# Nanobody mutations against a Sporocytophaga response regulator

The target was a response regulator receiver domain protein from *Sporocytophaga*.

Target sequence: MDQIFVIDDDSISNFLVEKLLVKLNFCKEVKIFTNGLEAYRHLLVSEKLPSLIFLDIDMPVMDGYEFINQLKKSGLDKKIPVLVFTNFNREEEKLRLLGDFKVVQKPLTLEKMQMLFPATAF

Starting nanobody, numbered sequentially: QVQLQESGGGSVQPGGSLTLSCAASGYDSSLNFTGWFRQAPGKENEGVAAININLGFTTYADSVKGRFTISRDNAKDTVYLRMNSLKPEDTAIYYCASARVGILRPENFDYWGQGTQVTVSS

Predicted complex (target, then binder):
């Protein structure tokens, strides 16, 4: 993949995700955003779209639900694959608001990457 | 149980095209990937392409990149391998297989079709 956005307000989580993606040589570039508004503003001015977005749904300025709603309003949800990450164990009602997006429980691990993405690597 | 059946094999001249189909029957929600493999005479079974059947992410062996395209029609539970610009080196028995994880190696795939012959010769 070329460029991936990681949208998560947790700096430790972002560091670990970036390290895993680098270890796997998964993409050429990782851009980290600590809130949805910052990421959405970047999408509006960017000439190219990311190949994939990793999104935490619980963020301080624009939470993941608001980010998703803005993607749908702009039609970008049909152009950019989004994986939603969460620590949910009790908030299943909020999960219905995500519709067709794939939801993955944090943390992102090698096993989870192998269950999501095909690869030729051994 | 999941059963896989390939079709669409045959003989073509170099530069020709073929499309293989892999029809699945049965259901197992843990089988997120369909892969195409091939075995030429005297060679080991090698991965060709794979797709996450729910998310649409794909990977290709370097030897087929730009010439082959894997795709899925979820309404028909069928995965396709469109093969263009065929070379004599593409001559092999082609197998489709399904797996829980997307690493394109034979040992990671649980269910296999019977194979379809592709022959590329002048």

All structures and binding outcomes here were predicted by computer rather than measured.

## N54W and F57L

As a result of N54W and F57L, predicted affinity rose. In the binder's CDR2, Asn54 had lacked a steady partner, whereas Trp54 lay against target Lys102, replacing binder Leu55 there. An indole ring plausibly suits lysine's long aliphatic stem. Leu57 kept phenylalanine's contacts with target Met1, Phe117 and Pro118 but gave up Leu52 and Pro81. Binder Arg100 also gained a salt bridge to target Glu111. Both mutations were carried forward, their separate contributions unknown.

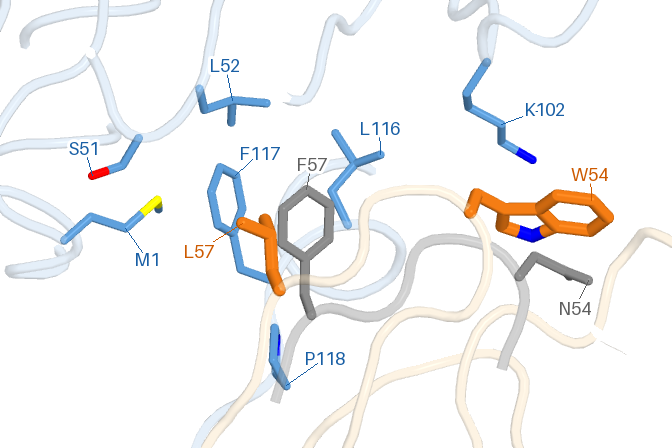
F57L and N54W near target Met1, Lys102, Phe117 and Pro118, with old side chains gray, new ones orange and target residues blue. The close-ups each come from a single predicted structure, whose polar contacts are dashed; the discussion ignores those that don't recur across predictions.

## T58K and G102A

The takeaway for T58K and G102A was that predicted binding deteriorated sharply. In CDR2, Thr58 had only grazed target Pro118, and Lys58 found no partner. In CDR3, Gly102 had made backbone hydrogen bonds with target Gln114 and Ala119; Ala102 instead pressed against Met115, Phe117 and Pro118. The binder shifted and lost its Arg100 salt bridge, perhaps because even a methyl group crowded this close backbone approach.

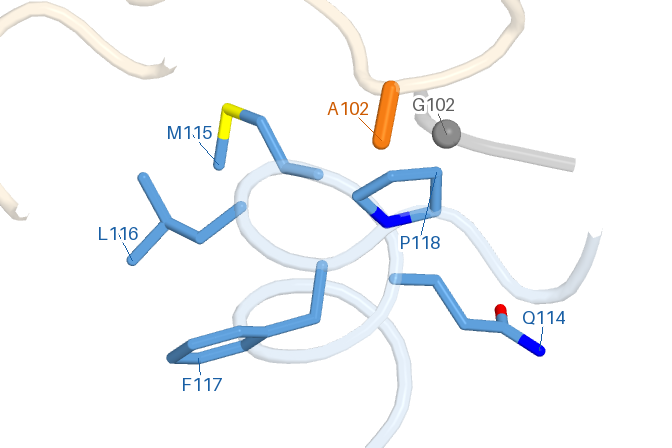
G102A beside target Gln114, Met115, Phe117 and Pro118.

## L57S and R100G

In simulations, the L57S/R100G mutant bound far less favorably than the best design so far, with no reliable placement on the target. Serine probably could not replace leucine's hydrophobic cover over target Met1, Phe117 and Pro118, while glycine in CDR3 removed the charge that had paired with target Glu111.

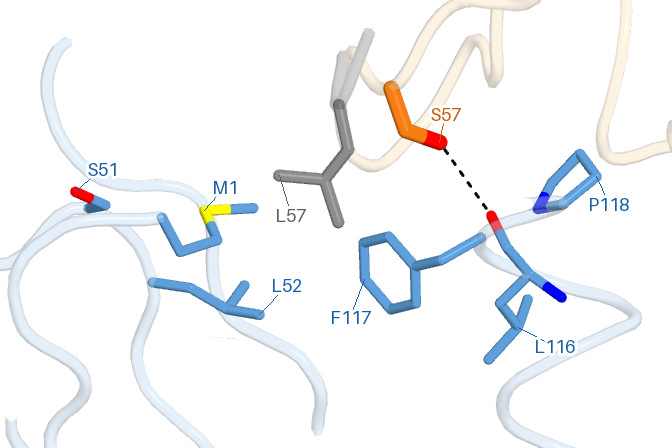
L57S near target Met1, Phe117 and Pro118.

## T34I and V101K

With T34I and V101K, the binder gained predicted affinity. In CDR3, Val101 had rested against target Gln114; Lys101 kept that contact and added a hydrogen bond, as a long chain with a polar tip can. Neither threonine nor isoleucine at CDR1 position 34 steadily touched the target, so lysine offered the clearer explanation, though an indirect contribution from isoleucine remained possible. Both were carried forward.

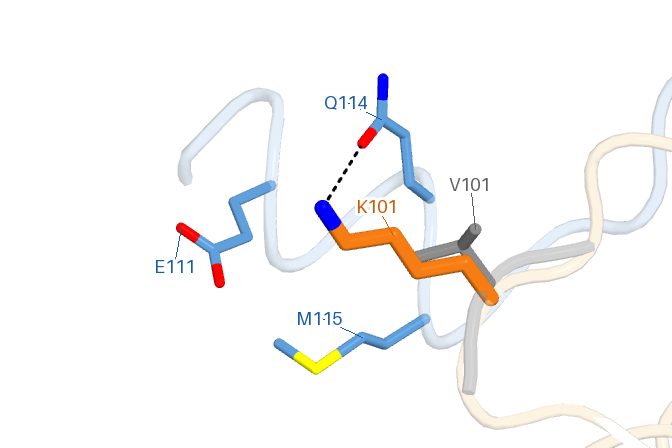
V101K near target Glu111, Gln114 and Met115.

## L55Y and R100Y

For L55Y and R100Y, the lesson was a steep decline in predicted binding. In the best design so far, binder Leu55 sat against target Pro81, and binder Arg100 now merely brushed target Met115. The mutant had no dependable binding geometry; either bulky tyrosine might have been hard to accommodate.

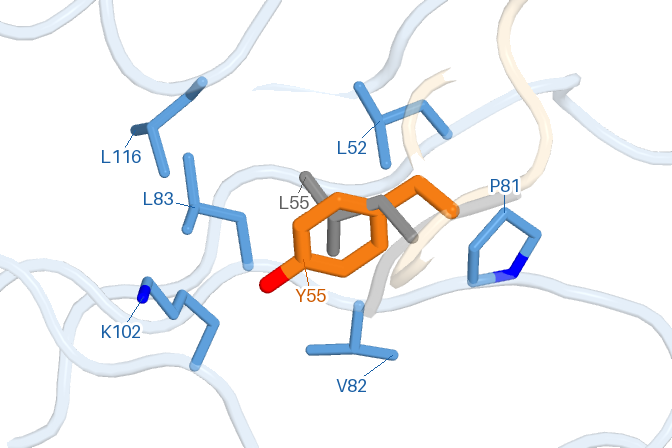
L55Y near target Leu52, Pro81 and Leu83.

## F33Y and G102Y

The modelled F33Y/G102Y mutant bound much less favorably than the best design so far and could not be confidently positioned. Phe33 in CDR1 had covered target Met115, Leu116, Phe117 and Pro118, a nonpolar stretch where an added hydroxyl might lack a partner. Tyr102 put a large ring where glycine had bonded to the target's backbone, making crowding another plausible cause.

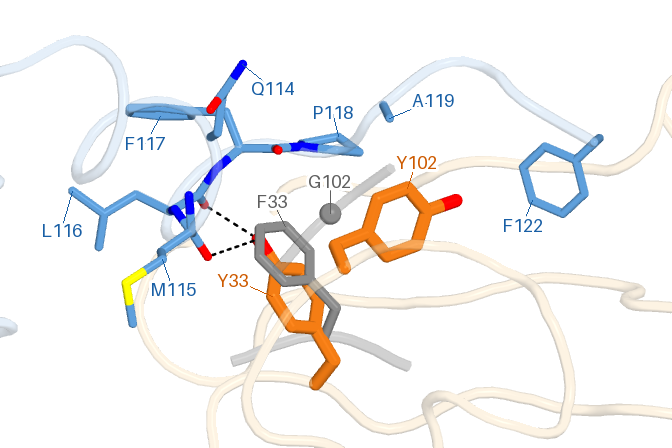
F33Y and G102Y along the target stretch from Gln114 to Ala119.

## L57N and R100H

L57N and R100H lowered predicted affinity. Binder Asn57 hydrogen-bonded to the backbone of target Leu116 and still touched Phe117, but lost leucine's contacts with Met1 and Pro118. His100 lost arginine's faint contact with target Met115. The binder shifted, taking its Phe33 away from target Met115, Leu116 and Phe117. The new polar bond apparently did not repay the lost hydrophobic packing.

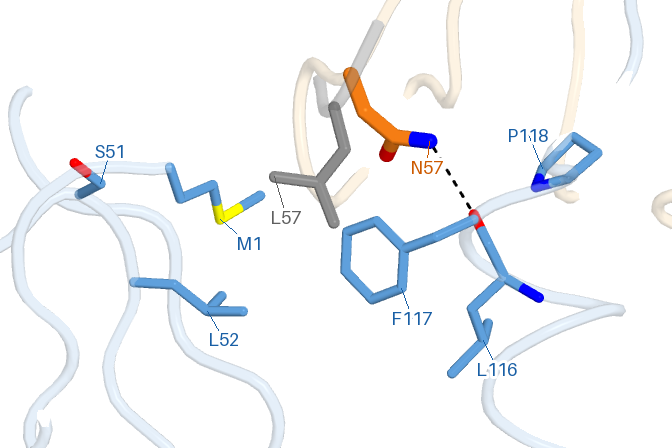
L57N near target Met1, Leu116, Phe117 and Pro118.

## W54N and D110K

The upshot of W54N and D110K was much poorer predicted binding. Restoring asparagine at binder position 54 removed the packing against target Lys102, consistent with a useful role for tryptophan. Neither aspartate nor lysine at CDR3 position 110 steadily contacted the target, but the charge reversal could have disturbed the loop.

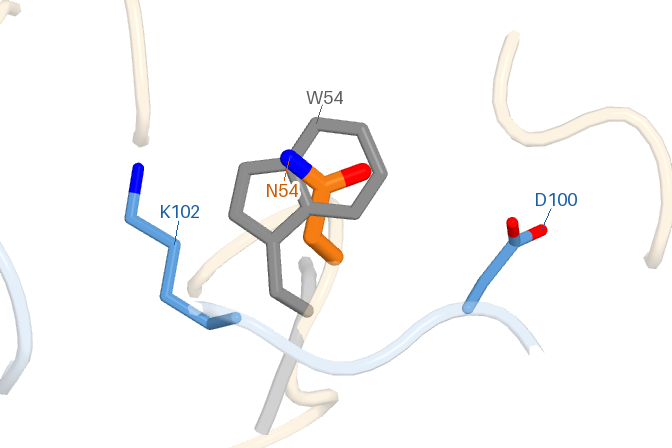
W54N near target Asp100 and Lys102.

## R100I and I103M

In simulations, the R100I/I103M mutant bound about as favorably as the best design so far. In CDR3, Ile100 packed against target Met115, which arginine had only skimmed. Met103 kept isoleucine's contact with target Phe122 and also reached Ala121. These positions seemed to tolerate the hydrophobic replacements, but the extra contact brought no clear benefit, and neither mutation was kept.

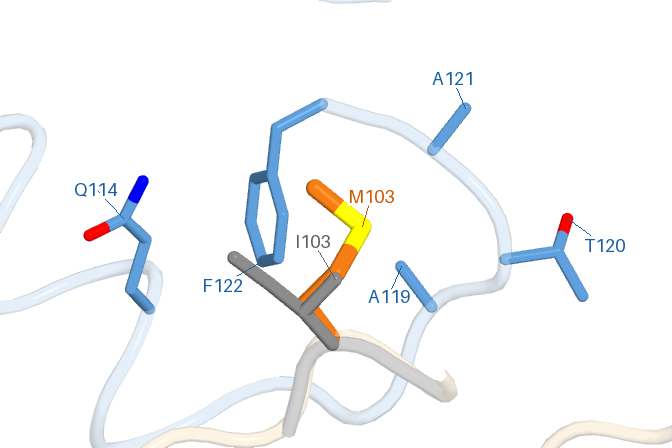
I103M beside target Ala121 and Phe122.

## N32S and G102A

As a result of N32S and G102A, much predicted affinity was lost, and no convincing complex emerged. Asn32 in CDR1 had hydrogen-bonded to target Lys102 and the backbone of Met115, a span that serine may be too short to bridge. Ala102 again replaced the glycine that paired with target Gln114 and Ala119.

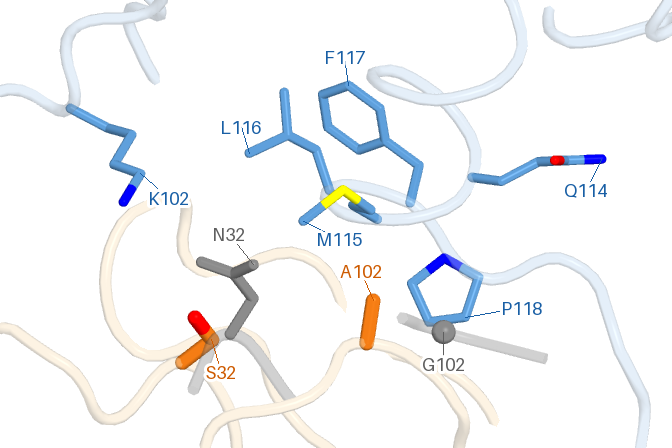
G102A and N32S near target Lys102, Gln114 and Met115.

## L55I and L104R

The takeaway for L55I and L104R was a large drop in predicted binding. Binder Ile55 kept leucine's contact with target Pro81 and added Leu52 and Phe117. In CDR3, however, Leu104 had made a backbone hydrogen bond with target Ala119 and packed against Thr120, whereas Arg104 held neither. Binder Gly102 also lost its bond to Ala119, suggesting that the charged replacement loosened the loop's grip.

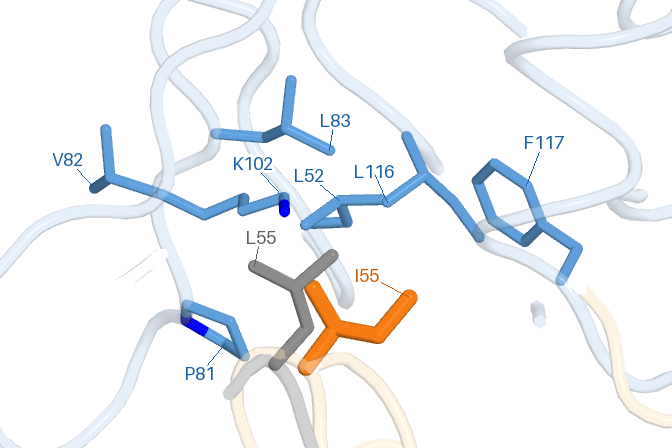
L55I near target Leu52, Pro81 and Phe117.

## F33L and L57I

The simulated F33L/L57I mutant bound far less favorably than the best design so far. Binder Leu33 retained only target Pro118 from the stretch phenylalanine had covered. Ile57 traded target Pro118 for Leu52 and Pro81, and binder Leu104 slipped off target Thr120. Both replacements were hydrophobic, so shape probably mattered, particularly the loss of the broad aromatic ring.

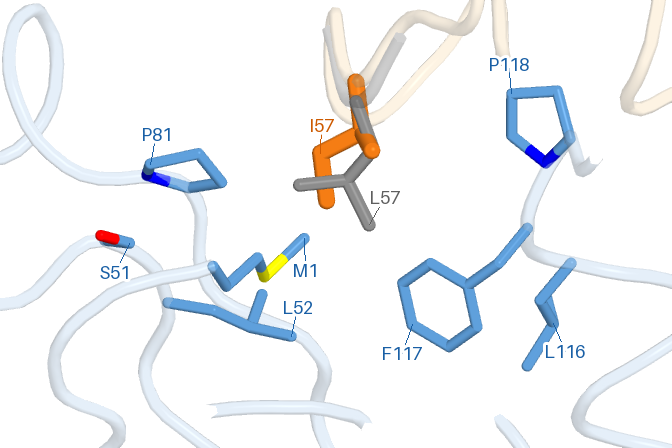
L57I near target Met1, Leu52, Pro81 and Phe117.

## L55I and L104P

L55I and L104P cost a great deal of predicted affinity. Binder Ile55 left target Pro81 for Leu52 and Leu116. Pro104 touched target Phe122 but lost leucine's Thr120 packing and Ala119 backbone bond. Proline lacks an amide hydrogen and restricts the backbone, which could explain this, although L55I was never tested alone.

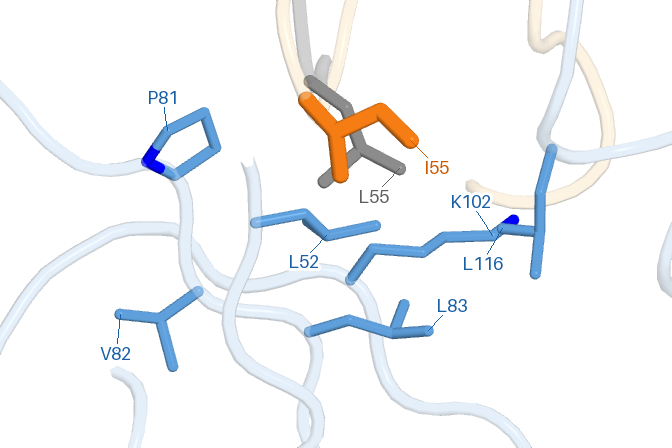
L55I near target Leu52, Pro81 and Leu116.

## L57T and L104F

For L57T and L104F, the result was severely weakened predicted binding, with no trustworthy orientation on the target. Threonine offered less nonpolar surface than leucine to target Met1, Phe117 and Pro118, while phenylalanine may have fitted poorly beside target Ala119 and Thr120.

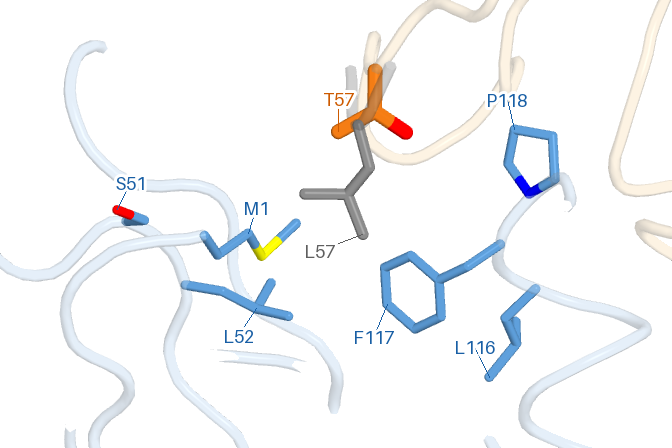
L57T near target Met1, Phe117 and Pro118.

## F33E and L57S

In simulations, the F33E/L57S mutant bound much less favorably than the best design so far, and its placement was unresolved. Binder Phe33 and Leu57 had both covered target Phe117 and Pro118. A carboxylate and a small hydroxyl were likely poor substitutes on that hydrophobic surface.

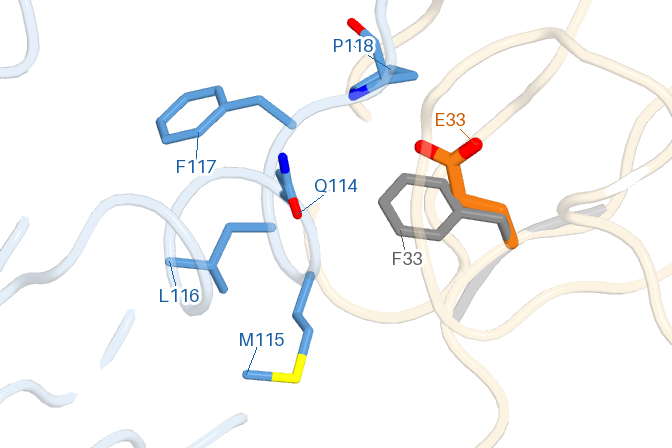
F33E, laid onto the earlier design's pose, beside target Met115, Leu116, Phe117 and Pro118.

## What the target wants from a binder

The best design overall combined T34I, N54W, F57L and V101K. It was predicted to bind far better than the starting nanobody, with moderate confidence in its interface.

Final sequence: QVQLQESGGGSVQPGGSLTLSCAASGYDSSLNFIGWFRQAPGKENEGVAAINIWLGLTTYADSVKGRFTISRDNAKDTVYLRMNSLKPEDTAIYYCASARKGILRPENFDYWGQGTQVTVSS

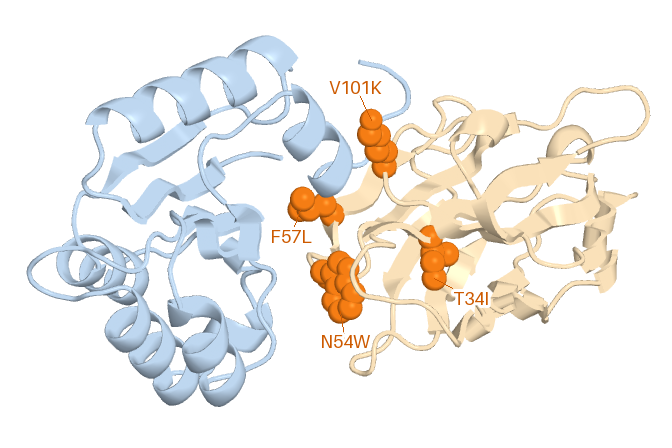
The final complex, with the target pale blue, the binder pale orange and side chains that differ from the start as orange spheres.

The modelled interface centered on the target's C-terminal stretch, Gln114 to Phe122. The predictions favored hydrophobic cover there from binder Phe33 and Leu57, supported by Thr59. They also favored backbone pairing through binder Gly102 and Leu104, and a nonpolar side chain at 103 against target Phe122.

Around this core, they favored binder Trp54 against target Lys102, Leu55 against Pro81, and Lys101 reaching Gln114. Binder Asn32 and Asn52 supplied hydrogen bonds to the target's backbone.

Because mutations came in pairs, the warnings remained inferences. The predictions argued against any side chain at binder position 102, small polar residues at 57, replacing Phe33, and arginine, proline or phenylalanine at 104.